# Reading an antibody interface with a DUF1491 protein

The starting design is an antibody Fv set against a DUF1491 family protein from Hyphomicrobiales. All structures here are computed, and outcomes reflect predictions rather than measured affinities.

Target sequence: MRLTSDFWCSAFMRQIRAEGGFAYLTRRGSQEAGAIFILFRRNDGFIDLYAPAPQSAYQGDQNYDDRQFMSVLLSSKEDVVVDKLEKELRFDPDLWLVEVENYNSNTLPHFVHVLNLE

Starting design: VH: QVQLVQSGAEVKKPGASVKVSCKASGYSLEFEHVNWVRQAPGQGLEWMGWIIPGFDKANYAQKVQGRVTMTADTSTSTAYMDLRSLRSDDTAVYYCARKGDDGSLFGYRGLGVWGQGTTVTVSS VL: DIVMTQTPLSLSVTPGQPASISCKSSQSLLYVRGHNLLYWYLQKPGQPPQLLIYEASNRFSGVPDRFSGSGSGTDFTLKISRVEAEDVGIYYCMQHLSDPVTFGQGTKVEIK

Folding the sequences together gives this model.
């Protein structure tokens, strides 16, 4: 059973706060099941964008109340990131956008499941 | 649907402080900017600052820097604006405001939801 | 600070006629991807401001089609194609490209 998008975003942002980072909700999507995009603003000012991982990439018998993500842009300028998000919005107007900044590293924290396929 | 309900009118003497509250219903304010804007009688709108309640992070307008503190109680979805060392030119209607549901990627910047306003009168 | 200048400061309009309000910013409000971070508000008598137009040209939810925004960079216009009695009030432009958020002086629209 999977957390609603609203609840997941709130829990995520509380955990970012607990680890000394800063996050805010830029865009609300569908409360229950909207796709969640994470805009990670790196300390050098460039941006990593994370999108939901496809269901086919999930590992088999794991108990998922957590969402999995894939990076879809790395170390990108804001206009490239906004271009990508505009295209995603045309496809899925129910998406959520959470922004993270002032985090203590240049990667998402380990409590976020990020799939790194070769 | 988000609504912002503010505390009632206040009459203060110069040198006193005022604390205006802004309670949200509909969903949590915890991770969204709450802006404060004031309007002196017969005057235009003046931005005072914003807070993100869950992070207790604020940015204040230079004119009120040092006299204002913006806080929040996330358990009650209530933001507060405390203005100290009041002067007669602080007489105004004080509004809280936040982003509306406009579908924009820059939605925190537009002020689509406003409280009803709190009149603060500073007179001797 | 970005200075926002509205003209005219007052406008008297015959019902059913168009109205046009200009807003000029002291620096470009153009952000990435062609987005101008310019907003229009109406403050009706005795009410808080209400958002009409976001990002220069997009109508906010519930705003009638007779309101339209245009412009880019430093020059912006709000148009009301046919002014109605409920459109009376003070119109403000606002920029949020950067803090501090700043407003124009306001344009009072009246029915004559």
């Amino acid at each position: 059973m999977r957390l609603t998008s609203d609840f997941w975003c709130s829990a995520f942002m509380r955990q970012i706060r607990a680890e000394g980072g800063f996050a805010y909700l830029t865009r609300r999507g569908s409360q229950e099941a909207g796709a969640i995009f994470i805009l990670f603003r790196r300390n050098d000012g460039f941006i990593d964008l994370y999108a939901p991982a496809p269901q086919s990439a999930y590992q088999g018998d794991q108990n998922y109340d957590d969402r999995q993500f894939m990076s879809v842009l790395l170390s990108s300028k804001e206009d490239v990131v906004v271009d990508k998000l505009e295209k995603e919005l045309r496809f899925d107007p129910d998406l959520w956008l959470v922004e993270v900044e002032n985090y203590n590293s240049n990667t998402l924290p380990h409590f976020v499941h990020v799939l790194n396929l070769e | 649907q988000v609504q912002l309900v503010q505390s009632g009118a206040e009459v203060k003497k110069p040198g006193a402080s005022v604390k205006v509250s802004c309670k949200a219903s509909g969903y949590s304010l915890e991770f969204e900017h709450v802006n404060w804007v004031r309007q002196a009688p017969g005057q235009g709108l003046e931005w005072m600052g914003w807070i993100i309640p869950g992070f207790d992070k604020a940015n204040y307008a230079q004119k009120v820097q040092g006299r204002v503190t913006m806080t929040a109680d996330t358990s009650t979805s209530t933001a507060y604006m405390d203005l100290r060392s009041l002067r007669s030119d602080d007489t105004a209607v004080y509004y809280c405001a936040r982003k509306g549901d406009d579908g924009s990627l820059f939605g925190y910047r537009g002020l689509g939801v406003w409280g009803q306003g709190t009149t603060v009168t500073v007179s001797s | 600070d970005i200075v926002m200048t509205q003209t005219p400061l007052s406008l008297s309009v015959t019902p059913g006629q168009p109205a046009s309000i200009s807003c000029k910013s002291s620096q470009s409000l153009l952000y990435v991807r062609g987005h101008n971070l310019l907003y229009w508000y109406l403050q009706k008598p005795g009410q808080p401001p209400q958002l009409l137009i976001y990002e220069a040209s997009n109508r906010f939810s519930g705003v009638p089609d007779r309101f339209s925004g245009s412009g880019s960079g430093t020059d912006f216009t709000l148009k009301i194609s046919r002014v109605e009695a409920e459109d009376v009030g003070i119109y403000y432009c606002m920029q949020h490209l950067s803090d501090p958020v700043t407003f124009g002086q306001g344009t009072k629209v009246e029915i004559k």

Numbering runs sequentially along each chain. Heavy-chain CDR-H1 and CDR-H2 lie over the target's S10–R17 helix and the strand beginning at F22. Heavy-chain CDR-H3 and light-chain CDR-L1 meet another target helix, E78–L89, which mixes acidic and hydrophobic side chains. Each variant is made from, and compared with, the best design so far: the incumbent.

## 1. Heavy-chain F31S

Would you keep the F31S variant or drop it?

Prediction: Drop it; binding suffers. In CDR-H1, F31 packs against target S10, M13 and R14, and its backbone hydrogen-bonds to that of L25. Serine preserves the backbone bond and the M13 contact, and adds a hydrogen bond to target R17. That apparently cannot repay the ring's lost packing.

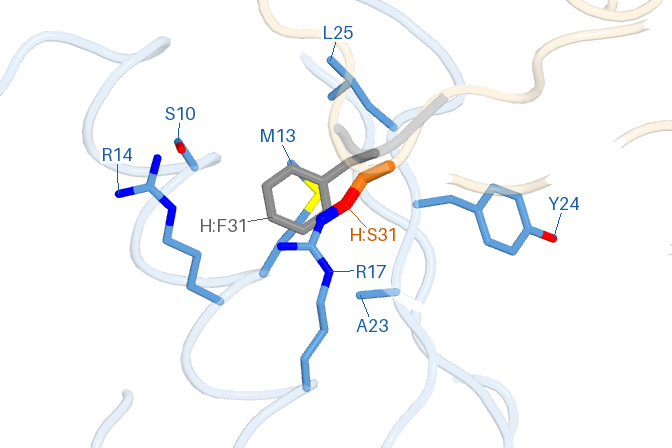
Heavy-chain F31S (old side chain gray, new orange) beside target S10, M13, R14, R17 and L25 (blue). Only one of the repeated predictions is pictured each time, with dashes for its possible hydrogen bonds; some don't hold up in repeat predictions, and the text doesn't count them.

## 2. Heavy-chain G54N

Does G54N weaken binding?

Prediction: Yes, severely. This CDR-H2 glycine makes a backbone hydrogen bond to target R17, whereas the asparagine variant has no reliable placement. A side chain may crowd the site or disturb a turn that suits glycine.

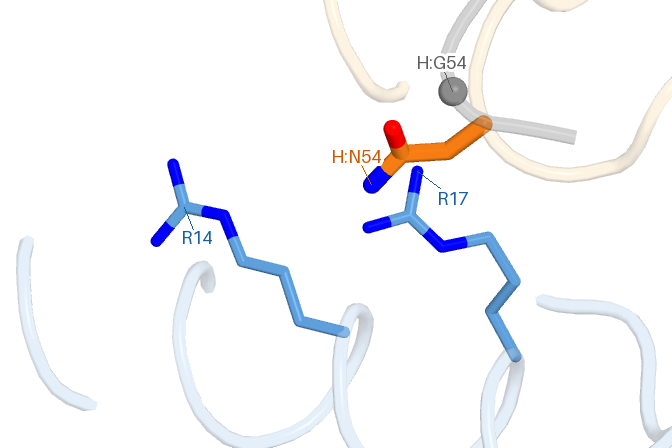
Heavy-chain G54N, overlaid on the earlier design's pose, with target R14 and R17.

## 3. Heavy-chain G103H

Would the G103H variant bind less well than the incumbent?

Prediction: No, about as well. G103 in CDR-H3 only grazes target R27 and L89. Histidine hydrogen-bonds to R27 through both backbone and side chain, but such bonds may merely replace ones made with water. The incumbent stays.

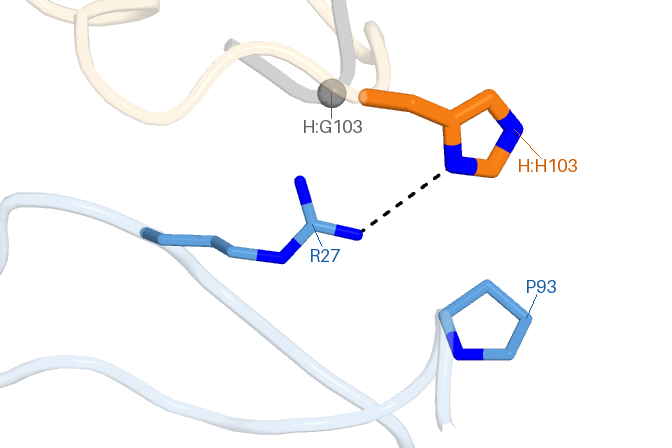
Heavy-chain G103H near target R27 and P93.

## 4. Heavy-chain I52N

Is I52N a replacement to keep or to drop?

Prediction: Drop it; binding suffers badly. I52 in CDR-H2 rests on the rings of target F22 and Y24. With asparagine, the complex cannot be modelled confidently. A polar amide is probably a poor partner for this aromatic patch.

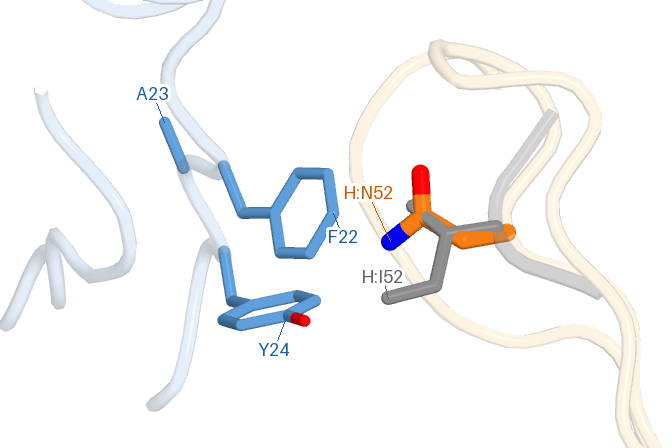
Heavy-chain I52N beside target F22, A23 and Y24.

## 5. Light-chain Y31S

Does Y31S weaken binding?

Prediction: Yes, greatly. Y31 in CDR-L1 both packs against target E78 and hydrogen-bonds to it. The serine variant yields no trustworthy pose. Although serine also has a hydroxyl, it likely lacks the reach and packing surface that the ring supplies.

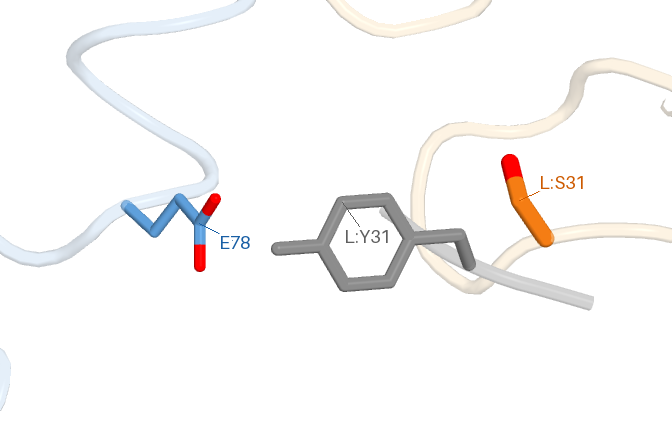
Light-chain Y31S next to target E78.

## 6. Heavy-chain E32R

Would the E32R variant bind less well than the incumbent?

Prediction: Yes, much less well. E32 in CDR-H1 touches target L25 and forms a salt bridge with R28. Reversing the charge leaves the docking uncertain, plausibly because one arginine would now face another.

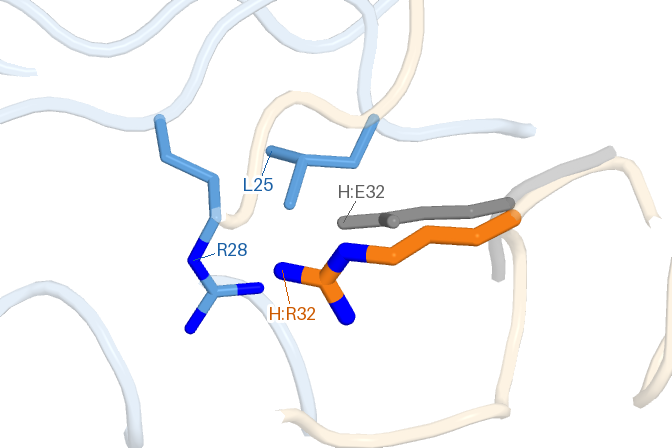
Heavy-chain E32R, overlaid on the earlier design's pose, with target L25 and R28.

## 7. Heavy-chain G107A

Would you keep the G107A variant or drop it?

Prediction: Keep it; binding improves. Neither glycine nor alanine at this CDR-H3 position touches the target consistently, so contacts do not explain the gain. Alanine restricts the backbone and may steady the loop that carries heavy-chain L105 and F106 onto the target helix. The G107A variant becomes the incumbent.

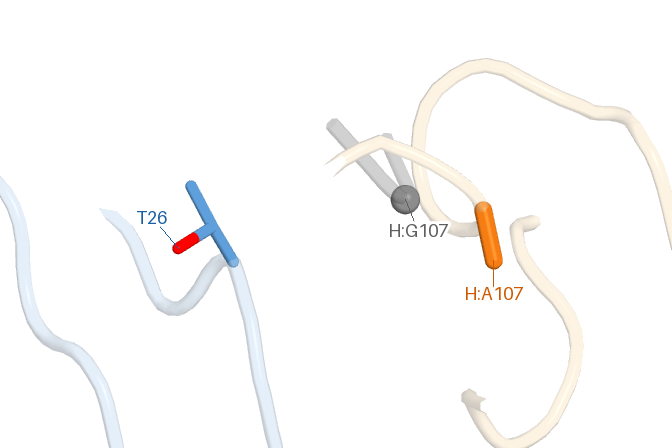
Heavy-chain G107A shown with target T26.

## 8. Light-chain R33Q

Does R33Q weaken binding?

Prediction: Yes, sharply. R33 in CDR-L1 lies along target D79, V82 and D83, forming salt bridges with D83 and E86. With glutamine, no dependable binding mode emerges. A shorter, neutral side chain cannot form salt bridges, which this acidic face seems to need.

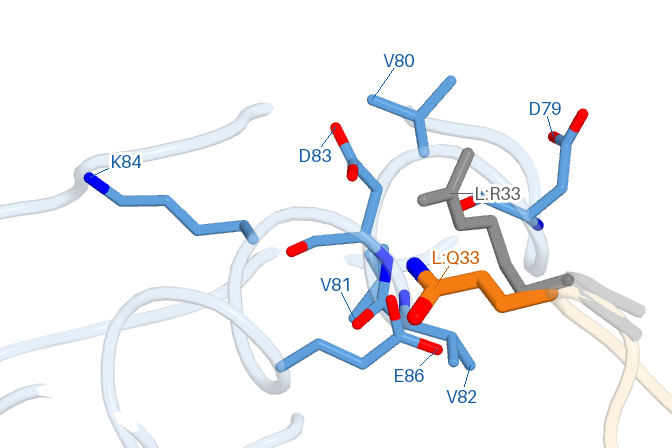
Light-chain R33Q, overlaid on the earlier design's pose, with target D79, V82, D83 and E86.

## 9. Light-chain V32F

Would the V32F variant bind less well than the incumbent?

Prediction: Yes, far less well. V32 in CDR-L1 nestles against target E78, D79 and V82, while the phenylalanine variant cannot be placed with confidence. Both residues are hydrophobic, so size and shape are the likely problem: the ring may hold the loop away from the helix.

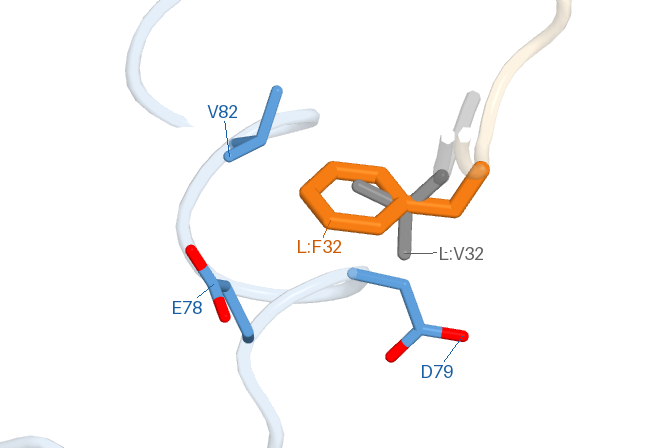
Light-chain V32F beside target E78, D79 and V82.

## 10. Heavy-chain F55L

Should F55L be kept or dropped?

Prediction: Drop it; binding declines. F55 in CDR-H2 packs against target R17, F22 and A23. Leucine misses A23, and heavy-chain I52 loses touch with F22.

Other shifts look helpful: heavy-chain F31 reaches target R17, heavy-chain K57 forms a salt bridge with target E101, and heavy-chain K99 no longer sits near the like-charged target R28. The net loss suggests that a broad, flat ring fits here better than a branched chain.

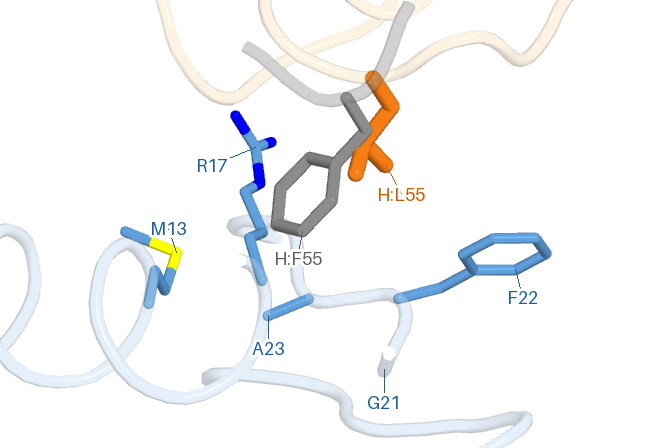
Heavy-chain F55L among target M13, R17, G21, F22 and A23.

## 11. Light-chain R33K

Does R33K weaken binding?

Prediction: Yes, it does. Lysine retains the positive charge but makes no lasting target contact, giving up arginine's packing and its salt bridges to D83 and E86. Heavy-chain K99 again loses its proximity to target R28.

The predicted loss is milder than with glutamine, so charge probably helps. Arginine's longer reach and forked guanidinium group appear necessary to engage both acids.

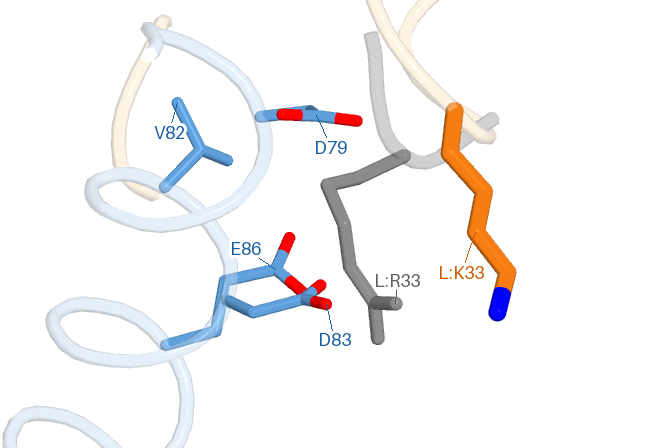
Light-chain R33K facing target D79, V82, D83 and E86.

## 12. Light-chain Y31D

Would the Y31D variant bind less well than the incumbent?

Prediction: Yes, markedly less well. Tyrosine's packing and hydrogen bond with target E78 give way to an unresolved pose. Aspartate would bring negative charge toward a glutamate, but neutral serine also fares badly, so the missing tyrosine may be explanation enough.

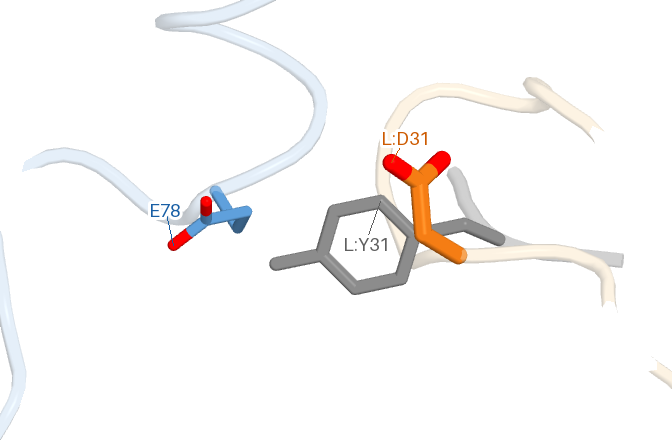
Light-chain Y31D, overlaid on the earlier design's pose, with target E78.

## 13. Heavy-chain I52V

Would you keep the I52V variant or drop it?

Prediction: Keep it; binding improves. Valine holds on to target F22 but gives up Y24, while heavy-chain F55 gains packing against target G21. Unlike asparagine, valine stays hydrophobic, and its smaller size may let CDR-H2 settle more snugly.

Heavy-chain K99 also ceases to sit close to target R28. The same happens with F55L and R33K, so that relief alone is an unlikely explanation. I52V joins G107A in the incumbent.

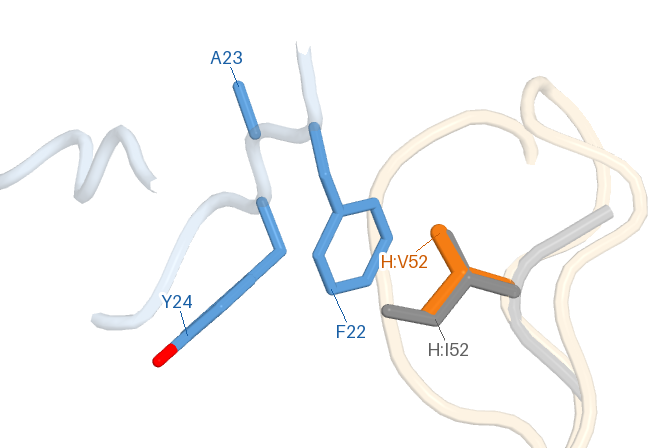
Heavy-chain I52V beside target F22, A23 and Y24.

## 14. Heavy-chain F31D

Does F31D weaken binding?

Prediction: Yes, drastically. Phenylalanine packs against target S10, M13 and R14 and pairs its backbone with L25; the aspartate variant finds no convincing pose. Nearby target arginines might seem to invite an acid. Yet aspartate, like serine, lacks the ring, and burying its charge beside M13 may add a further penalty.

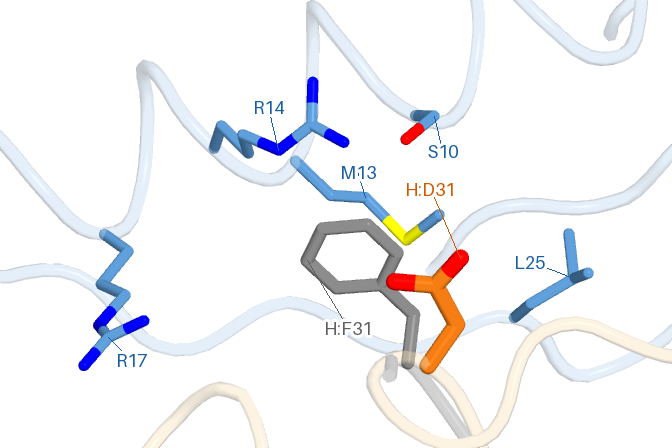
Heavy-chain F31D among target S10, M13, R14, R17 and L25.

## What this target wants from a binder

The best design overall carries heavy-chain I52V/G107A. Its interface is modelled confidently, and it is predicted to bind far better than the starting design.

Final design: VH: QVQLVQSGAEVKKPGASVKVSCKASGYSLEFEHVNWVRQAPGQGLEWMGWIVPGFDKANYAQKVQGRVTMTADTSTSTAYMDLRSLRSDDTAVYYCARKGDDGSLFAYRGLGVWGQGTTVTVSS VL: DIVMTQTPLSLSVTPGQPASISCKSSQSLLYVRGHNLLYWYLQKPGQPPQLLIYEASNRFSGVPDRFSGSGSGTDFTLKISRVEAEDVGIYYCMQHLSDPVTFGQGTKVEIK

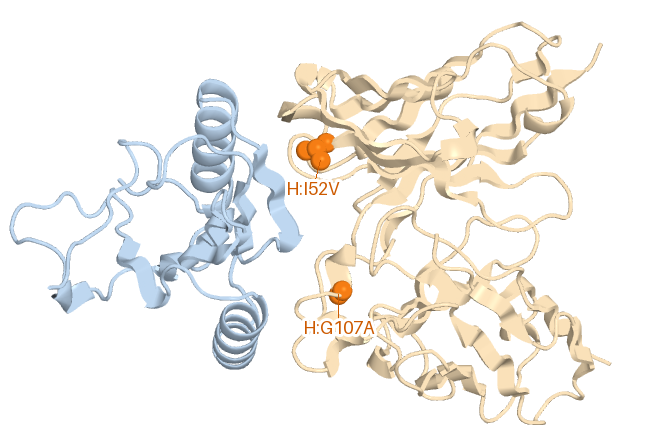
The whole final complex, with the target pale blue, the binder pale orange and the I52V/G107A side chains as orange spheres.

On the heavy chain, the predictions favor aromatic rings at F31, against target S10, M13 and R14, and at F55, between that helix and the F22 strand. They also favor a small hydrophobic V52 on target F22, glycine at 54 beside target R17, and an acidic E32 opposite target R28. In CDR-H3, alanine is preferred to glycine at 107, while added hydrogen bonds at 103 bring no clear benefit.

On the light chain, they favor Y31 against target E78, a compact V32 against E78, D79 and V82, and arginine specifically at 33, bridging D83 and E86.

The predictions argue against small polar residues at the packing positions, extra bulk at heavy-chain 54 or light-chain 32, and a positive charge at heavy-chain 32. Even conservative replacements, such as leucine for heavy-chain F55 or lysine for light-chain R33, are expected to cost binding.